# Editing a nanobody against a putative efflux pump regulator from Caballeronia sordidicola

The residue to notice first is a phenylalanine on one of the target's helices, where several binder side chains gather. The target is a putative transcription regulator of an MDR efflux pump cluster from Caballeronia sordidicola, possibly just one domain of it, and the binder is a nanobody. All the complexes here are modelled, so structures and binding outcomes alike are predictions rather than measurements.

Target sequence: MTVASPAYIERQGEPANLDDLRQHVAVQYFSNRTGRVKDMNFVVDRISTTVKMQGTLAVNDAETYVMCGVQGAGIIQAPQFMLLPHLRSGTLVEVLPQWKTRPIP

Starting nanobody: QVQLQESGGGLVQAGGSLRLSCAASGSISRFDALGWYRQAPGKQRELVAVIVRRGDRYADSVKGRFTISRDNAKNTVYLQMDSLRPEDTAVYYCNAYDFSDDAAEYWGQGTQVTVSS

In silico complex, binder last:
């Protein structure tokens, strides 16, 4: 699921569609194993679509990635189980709910 | 390619305990999350418990009764299930998740847990 903090949304607005992401900032995840930044992924009309976003911060740890999102550093994308405490507390909220991520098999 | 195999399921009376094991064919330390899911007949698969790098998380229905753990040296994930209830009856699946590899999730074939009243 794609999420942002309330503080991020207050500063930058909520994206209304995938095109709006060009004007938004992501926290980037950098894989040490592949040497690549992970792109955001969405399923559009049953087709997996990647979106490249700008970001000023890159991290290589999944827990740090989530906490940067909580701190309002950018939009993040992660499985719900990684986000669950923050969804429950309201420190992260879903954005782009009409554009789902790739489902878990 | 890492393969996962569950074991330890069976028939148990309500209030009893079971310990599930998930043996991996390779290192489990590389994964960002290790977890247990379950699927009861006619229901969707649901998260039971997950280990992330910084702690454990549980479904509300099992919190305080189930304990997830891992042994990196044995490449094994465990689920200790105490105070079992008939509603815990399901096929239990082990899962490993690599955040950096969007296309790959690793699932076992499942082990049946049946709790009789």
């Amino acid at each position: 699921m794609t999420v942002a903090s309330p503080a991020y949304i207050e500063r930058q607005g909520e994206p209304a569609n995938l095109d709006d992401l060009r004007q938004h900032v992501a926290v980037q995840y950098f894989s040490n194993r592949t040497g690549r930044v992970k792109d955001m992924n969405f399923v559009v009309d049953r087709i997996s679509t990647t979106v490249k976003m700008q970001g000023t911060l890159a991290v290589n740890d999944a827990e740090t990635y989530v906490m940067c999102g909580v701190q309002g550093a950018g939009i993040i994308q992660a499985p719900q189980f990684m986000l669950l405490p923050h969804l429950r507390s309201g420190t992260l909220v879903e954005v782009l709910p009409q554009w789902k991520t790739r489902p878990i098999p | 390619q890492v393969q996962l195999q569950e074991s330890g399921g069976g028939l148990v009376q309500a209030g009893g305990s079971l310990r599930l094991s998930c043996a991996a064919s390779g290192s489990i330390s590389r994964f960002d999350a290790l977890g247990w899911y379950r699927q009861a007949p006619g229901k969707q698969r649901e998260l039971v418990a997950v280990i992330v790098r910084r702690g454990d998380r549980y479904a509300d229905s099992v919190k305080g009764r189930f304990t997830i753990s891992r042994d990196n040296a044995k490449n094994t994930v465990y689920l200790q299930m105490d105070s079992l209830r008939p509603e815990d009856t399901a096929v239990y699946y082990c899962n490993a998740y690599d955040f950096s590899d969007d296309a790959a999730e690793y699932w076992g074939q499942g082990t049946q847990v049946t709790v009789s009243s």

Numbering runs sequentially along each chain, without an antibody scheme. That phenylalanine is target Phe81, and the binder meets it with Ala33 in CDR1, Val50 and Val52 in CDR2, and Tyr97 in CDR3. Next door, binder Phe99 sits in a largely hydrophobic pocket formed by the target's Tyr29, Lys38, Ala62, Tyr65, Ala78, Pro79 and Met82. Salt bridges to target Arg33, Lys38, Glu63 and Arg88 lie around it.

Every edit is to the binder, and each design is made from and compared with the best design so far.

## Glycine in place of Arg57, serine in place of Asp102

For this variant, the predicted strength of binding shrinks sharply. Arg57 in CDR2 hydrogen bonds to the target backbone at Phe81 and Met82, while Asp102 in CDR3 pairs with target Lys38. Glycine has no side chain and serine no charge, so either could remove an anchor. No reliable pose emerges, and the starting design stays.

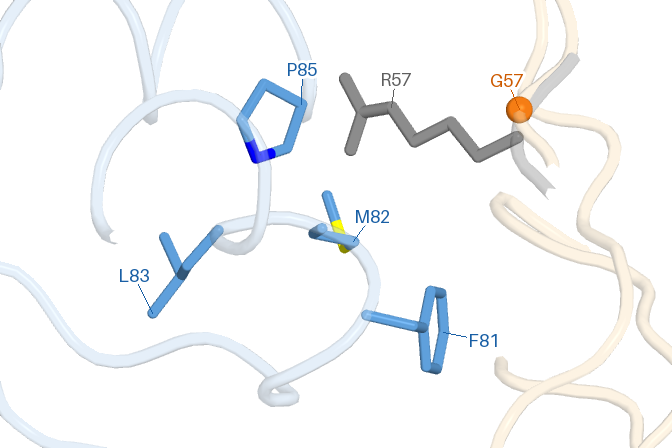
Glycine in place of Arg57 near target Phe81, Met82 and Pro85, with the old side chain gray, the new residue orange and the target blue. Only one of the repeated predictions is pictured each time, with dashes for its possible hydrogen bonds; a bond that most other predictions lack is treated as absent in the text.

## Serine in place of Arg54, valine in place of Arg57

This pair seems to hurt predicted binding. Arg54 in CDR2 forms a salt bridge with target Glu63, which serine cannot reproduce, and valine offers no side-chain donor for the target backbone. The modelled placement is uncertain, and I can't separate the two losses.

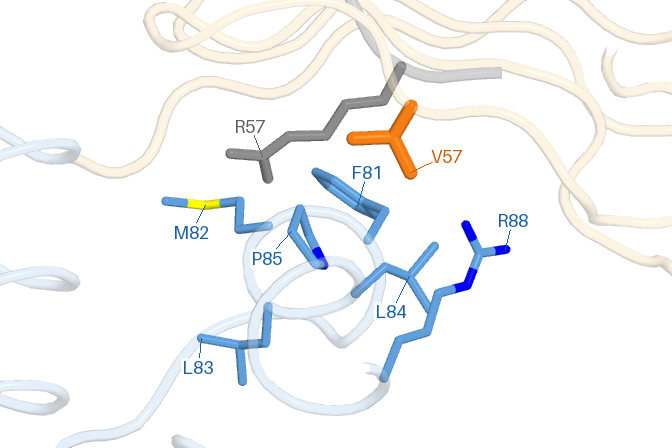
Valine in place of Arg57, with target Phe81, Met82, Leu84 and Pro85.

## Phenylalanine in place of Tyr58, serine in place of Phe99, glycine in place of Asp102

The short version: likely worse binding. Tyr58 in CDR2 only grazes target Arg88, so its hydroxyl looks like a minor loss. Serine would leave the Phe99 pocket mostly empty, and glycine gives up the salt bridge to target Lys38. Those are my suspects, though the model settles on no pose.

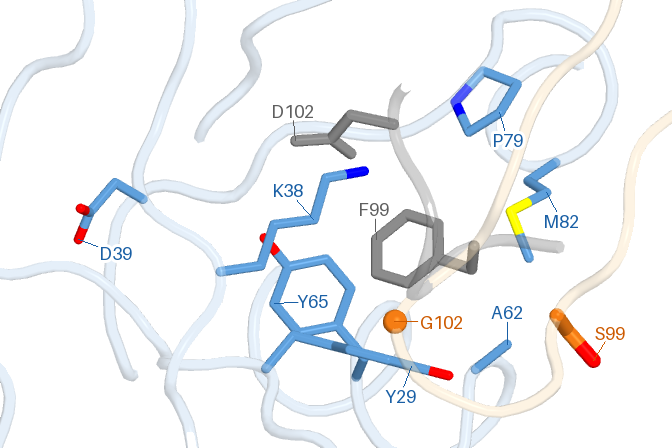
Serine in place of Phe99 and glycine in place of Asp102, with target Tyr29, Lys38, Tyr65 and Met82.

## Tryptophan in place of both Tyr58 and Phe99

Our model estimates that these edits greatly diminish binding. Tryptophan keeps position 99 aromatic, but its double ring may not fit between target Tyr29, Tyr65 and Met82. Position 58 also gains bulk at the interface edge. Without a trustworthy pose, crowding remains a guess.

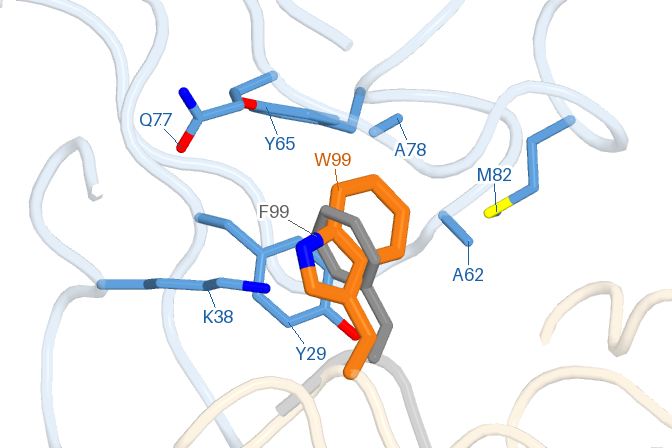
Tryptophan in place of Phe99 among target Tyr29, Ala62, Tyr65 and Met82.

## Isoleucine in place of Val50, aspartate in place of Phe99

Built from the best design so far, this variant is predicted to be the weaker binder. Isoleucine adds one carbon where Val50 rests against target Phe81. Aspartate is the more drastic edit, since putting a charge in a greasy pocket means stripping away its water. The complex cannot be placed with confidence.

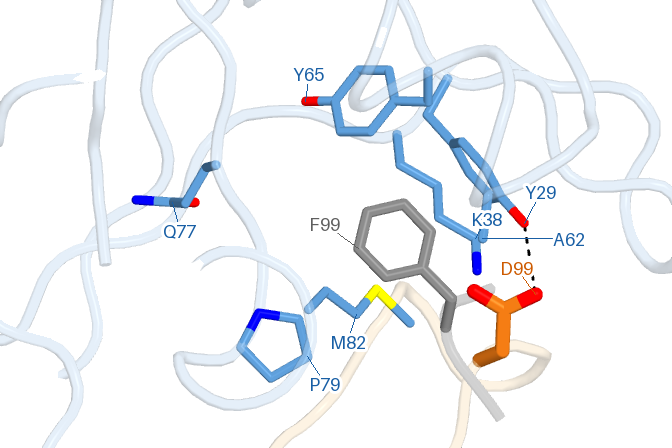
Aspartate in place of Phe99, with target Tyr29, Lys38, Tyr65 and Pro79.

## Threonine in place of Val50, leucine in place of Arg57, tryptophan in place of Asp102

Here the computed strength of binding falls steeply. Threonine brings a hydroxyl to a nonpolar contact with target Phe81, leucine cannot make Arg57's hydrogen bonds, and tryptophan cannot supply the charge that pairs with target Lys38. Any of these mismatches might explain the lack of a dependable pose.

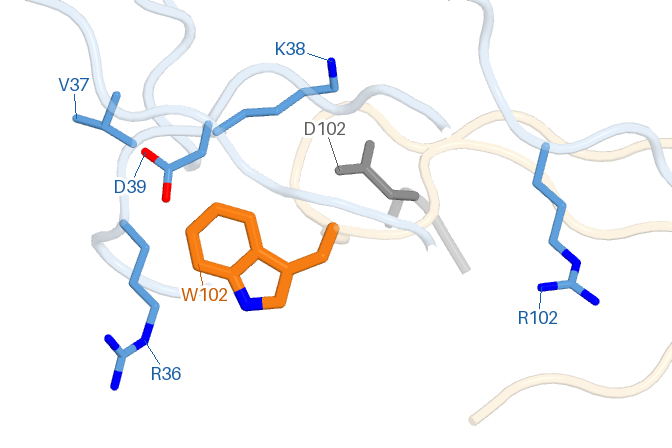
Tryptophan in place of Asp102 beside target Arg36, Val37, Lys38 and Asp39.

## Phenylalanine in place of Asp32, histidine in place of Tyr97

These edits seem to hurt badly in the binding prediction. Asp32 in CDR1 just brushes target Ala62, and a ring there may need too much room. Histidine is smaller and more polar than Tyr97, so it probably covers target Pro79 and Phe81 less well. No convincing complex is found.

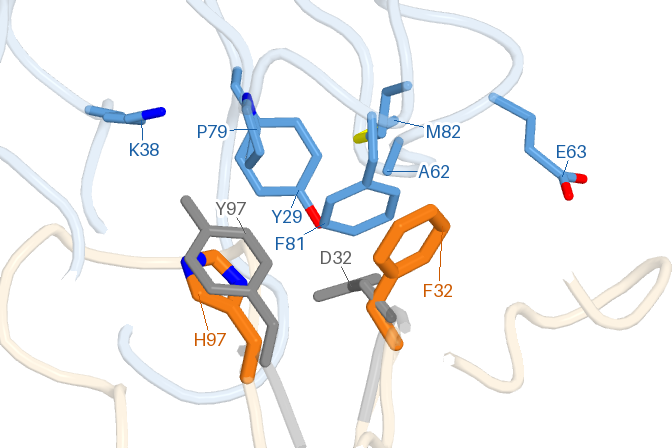
Phenylalanine in place of Asp32 and histidine in place of Tyr97, with target Ala62, Pro79 and Phe81.

## Methionine in place of Arg57, isoleucine in place of Phe99

In short, binding is likely much worse, and the pose is unresolved. Methionine has much of arginine's reach but no donor for the target backbone. Isoleucine is hydrophobic, yet its branched shape is probably a poor stand-in for a flat ring. The starting design is still the best so far.

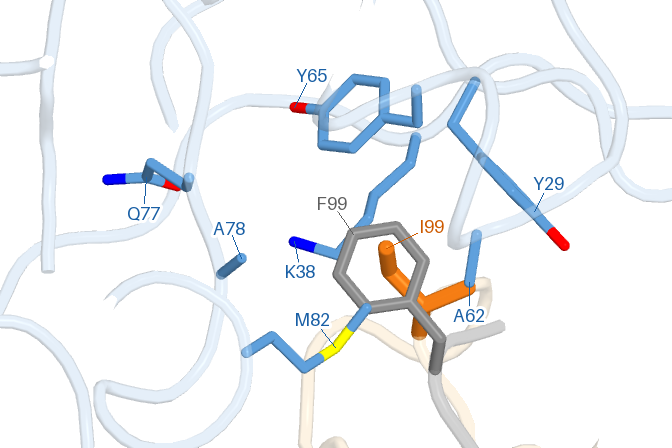
Isoleucine in place of Phe99, with target Tyr29, Tyr65, Ala78 and Met82.

## Tyrosine in place of Arg53, glutamine in place of Arg57

The model estimates a large boost in binding. Arg53 in CDR2 hardly reaches target Asp61 and Glu63, whereas tyrosine lies against Ala62, Glu63 and Met82. Glutamine keeps the hydrogen bond to the target's Phe81 backbone, drops the one to Met82, and trades contact with Pro85 for Leu84.

Binder Val52 also gains target Met82, while Val50 loses its packing on Phe81 and Arg54 its packing on Glu63. My reading is that the ring adds useful surface while the amide preserves a donor, though neither edit is tested alone. Both carry forward.

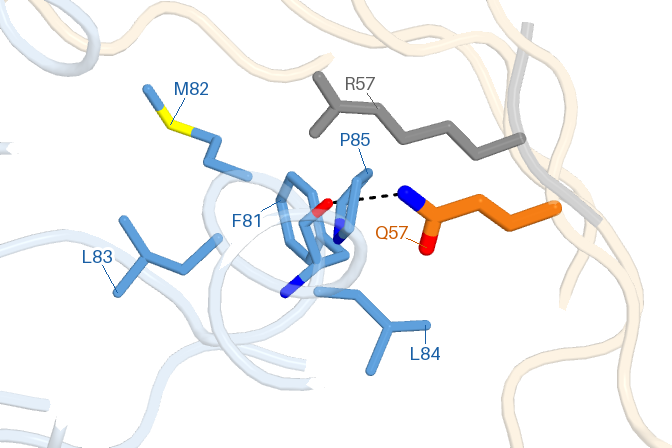
Glutamine in place of Arg57, with target Phe81, Met82, Leu84 and Pro85.

## Aspartate in place of Tyr58, leucine in place of Asp98, glycine in place of Ser100

Made from the new best design so far, this variant is the stronger binder in the prediction. Asp98 in CDR3 has by now no steady partner, and leucine packs against target Arg33. Glycine gives up Ser100's packing on target Tyr29 and Ser31. Position 58 makes no lasting contact either way.

The pose also shifts. Binder Asp101 gains a hydrogen bond to target Thr34 and contact with Lys38, and Asp102 now pairs with target Arg33. In exchange, binder Tyr37 leaves target Pro105 and Val52 leaves target Phe81. Glycine's flexibility may help CDR3 settle against this basic loop. All three edits are kept.

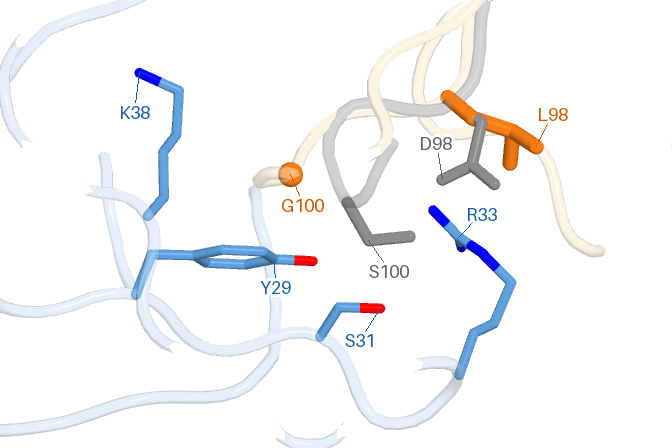
Glycine in place of Ser100 and leucine in place of Asp98, with target Tyr29, Ser31, Arg33 and Lys38.

## Aspartate in place of Val50, aspartate in place of Glu105

For this variant, expected binding strength drops a long way, with no firm pose. Val50 now only skims target Phe81 and Leu84, but that is still a nonpolar neighborhood for a charge. Shortening Glu105 in CDR3 may also cost its contact with target Ile104.

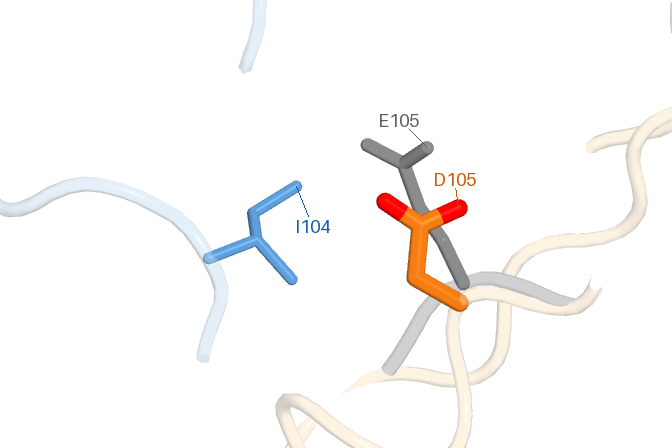
Aspartate in place of Glu105 near target Ile104, laid onto the earlier design's pose.

## Glycine in place of Arg54, valine in place of Tyr97

This combination seems to do serious harm to modelled binding. Tyr97 spans target Pro79, Phe81, Met82 and Ile104, while valine reaches only Phe81. Binder Leu98, Phe99 and Asp101 lose contacts with the target's basic loop, though Asp101 picks up Ser31. Position 54 has no steady contact before or after, so I suspect the missing ring, although glycine could also loosen CDR2.

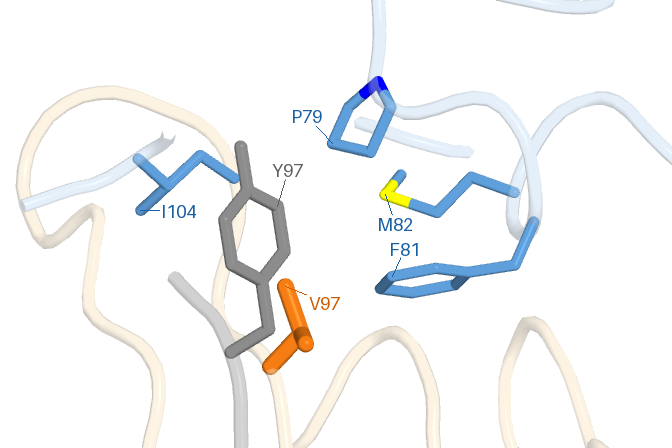
Valine in place of Tyr97, with target Pro79, Phe81, Met82 and Ile104.

## Leucine in place of Asp32, tyrosine in place of Phe99

The short answer: likely far worse binding. Asp32 now sits against target Ala62, and leucine changes both its shape and its charge. Tyrosine adds only a hydroxyl to Phe99, but the pocket may lack room or a partner for it. No reliable pose is available to decide between them.

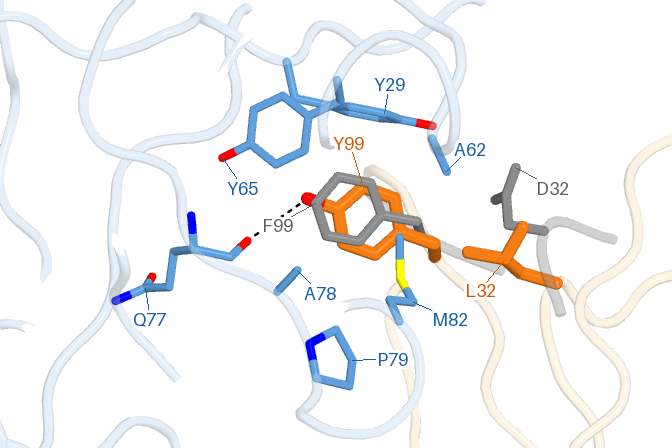
Tyrosine in place of Phe99 and leucine in place of Asp32, with target Tyr29, Ala62, Tyr65 and Met82.

## Glutamate in place of Asp32, tyrosine in place of Asp102

By the model's estimate, these edits diminish binding heavily. Glutamate keeps the charge beside target Ala62 but adds length. Tyrosine removes the salt bridge to target Arg33 and puts a ring where Asp102 touches Thr34. The lost charge pair is a plausible cause, but the placement is uncertain.

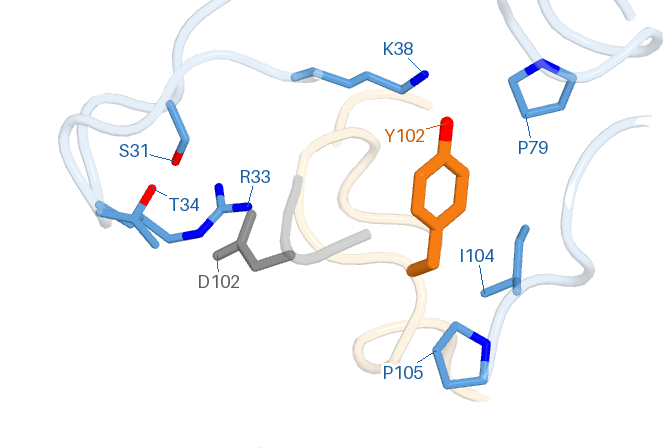
Tyrosine in place of Asp102 near target Arg33, Thr34 and Lys38, laid onto the earlier design's pose.

## Tyrosine in place of Arg54, alanine in place of Tyr97

Against the best design so far, this is predicted to be a much weaker binder, with no credible pose. Arg54 has no steady target contact to lose. Alanine cannot bridge target Pro79, Phe81 and Ile104 as Tyr97 does, and a new ring over in CDR2 apparently doesn't compensate.

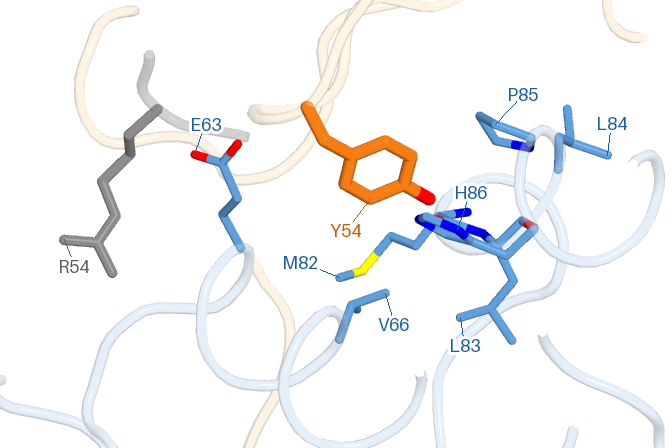
Tyrosine in place of Arg54 near target Glu63, Val66 and Met82, laid onto the earlier design's pose.

## Isoleucine in place of Asp32, tryptophan in place of Tyr53

The predicted strength of binding shrinks for this variant. Isoleucine keeps target Ala62, tryptophan keeps Ala62, Glu63 and Val66, and both add Met82. Binder Val52 and Asp101 gain contacts too, but Tyr97 loses target Met82 and Glu105 loses target Ile104. The extra bulk may displace CDR3, though the contacts don't clearly explain the result.

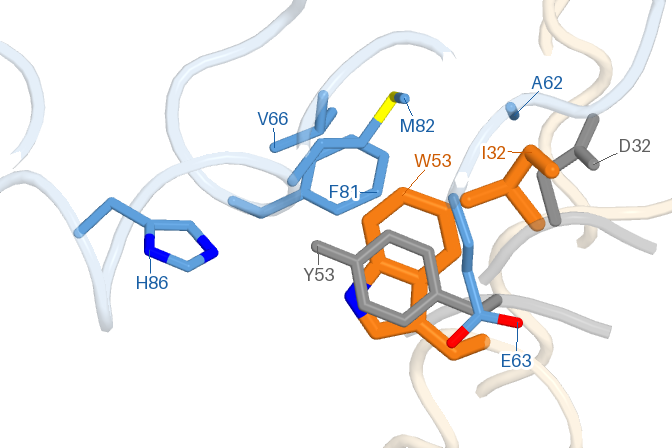
Tryptophan in place of Tyr53 and isoleucine in place of Asp32, with target Ala62, Glu63, Val66 and Met82.

## Aspartate in place of Tyr97, glycine in place of Asp101

These edits appear very damaging to computed binding, and leave the pose undetermined. Asp101 hydrogen bonds to target Thr34, pairs with Arg36 and leans on Lys38, all with a side chain that glycine lacks. Aspartate at 97 meanwhile puts a charge on a hydrophobic patch. Either could be enough.

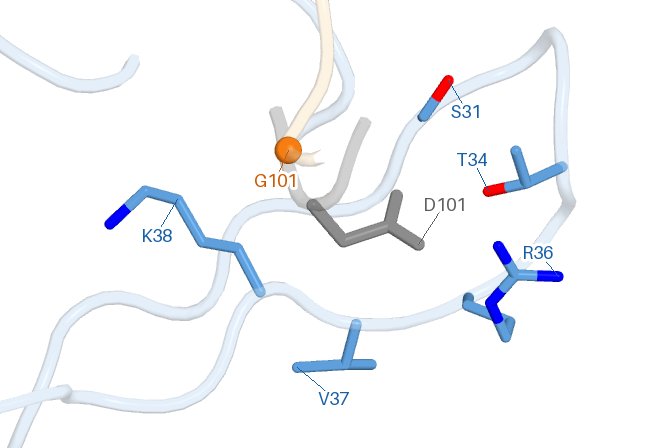
Glycine in place of Asp101 near target Thr34, Arg36 and Lys38, laid onto the earlier design's pose.

## Arginine in place of Tyr53, serine in place of Gly100

In brief, binding is likely much poorer. Both edits restore starting residues. Arginine only grazes target Glu63, giving up the ring's packing on Ala62, Glu63 and Val66, while serine touches target Tyr29 and Lys38 as lightly as glycine does. Binder Asp32, Leu98 and Asp101 lose contacts, and Val50, Arg54 and Phe99 gain some. This supports a role for Tyr53 without isolating it.

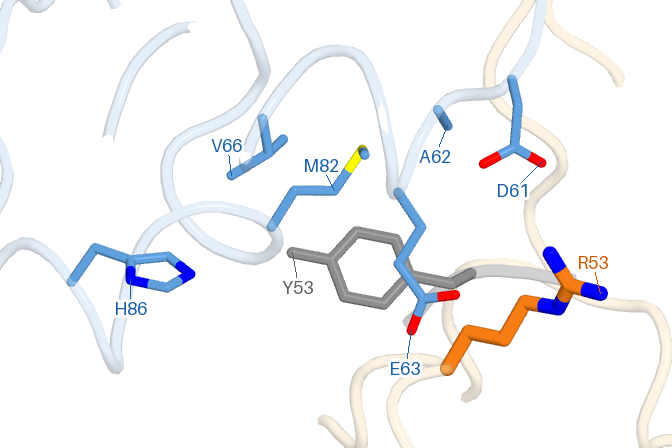
Arginine in place of Tyr53, with target Ala62, Glu63, Val66 and Met82.

## Serine in place of both Arg54 and Glu105

Our model estimates that this pair boosts binding. Ser105 trades glutamate's contact with target Ile104 for packing on target Pro105 and a hydrogen bond to its backbone. Binder Asp101 also closes against target Thr34. Position 54 has no steady contact as either residue, so the new hydrogen bond is the more visible explanation. Both edits are kept.

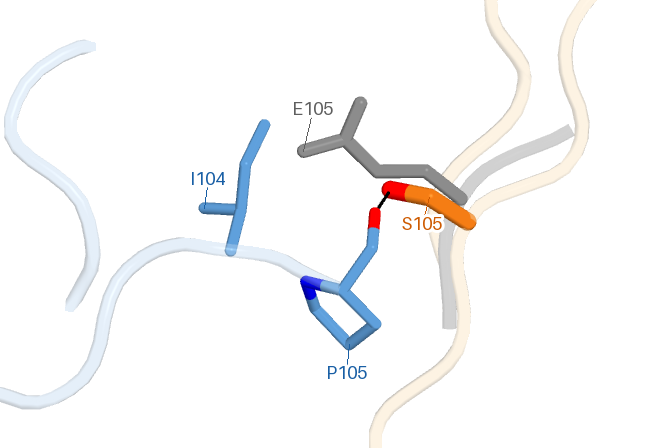
Serine in place of Glu105, with target Ile104 and Pro105.

## The resulting nanobody

That last design is the best overall, with a confidently modelled interface and far better predicted binding than the start. It carries Tyr53, Ser54, Gln57, Asp58, Leu98, Gly100 and Ser105.

Final nanobody: QVQLQESGGGLVQAGGSLRLSCAASGSISRFDALGWYRQAPGKQRELVAVIVYSGDQDADSVKGRFTISRDNAKNTVYLQMDSLRPEDTAVYYCNAYLFGDDAASYWGQGTQVTVSS

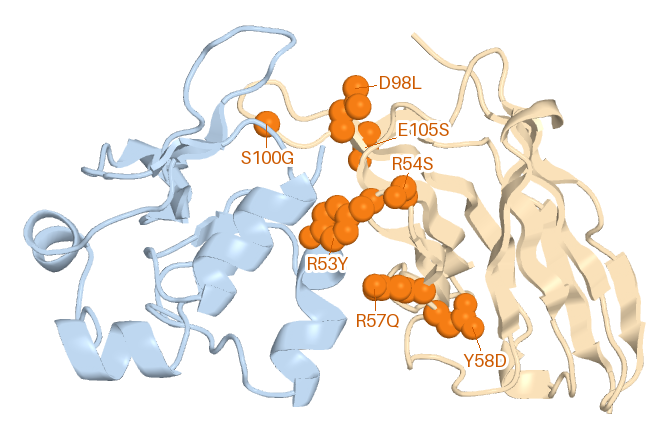
The whole final complex, with the target pale blue, the binder pale orange and side chains that differ from the start as orange spheres.

## What this target wants from a binder

The predictions favor an aromatic core: Phe99 in the pocket by target Tyr29 and Tyr65, Tyr97 across Pro79, Phe81 and Ile104, and Tyr53 against Ala62, Glu63 and Met82. Small nonpolar residues at binder positions 33, 50 and 52 complete the cover of target Phe81 and Met82.

Around that core, they favor acids facing the target's arginines, with Asp101 on Arg36, Asp102 on Arg33 and Asp60 on Arg88. Leucine at 98, glycine at 100 and a small hydrogen-bonding side chain at 105 suit the modelled CDR3. Glutamine works at 57, although in the final complex it simply rests on target Pro85.

Since edits always come in groups, the cautions are inferences. The predictions argue against replacing Phe99 or Tyr97, even with other aromatics, and against putting charge on the hydrophobic patch. They also disfavor enlarging Asp32 or Tyr53, or removing the acids at 101 and 102.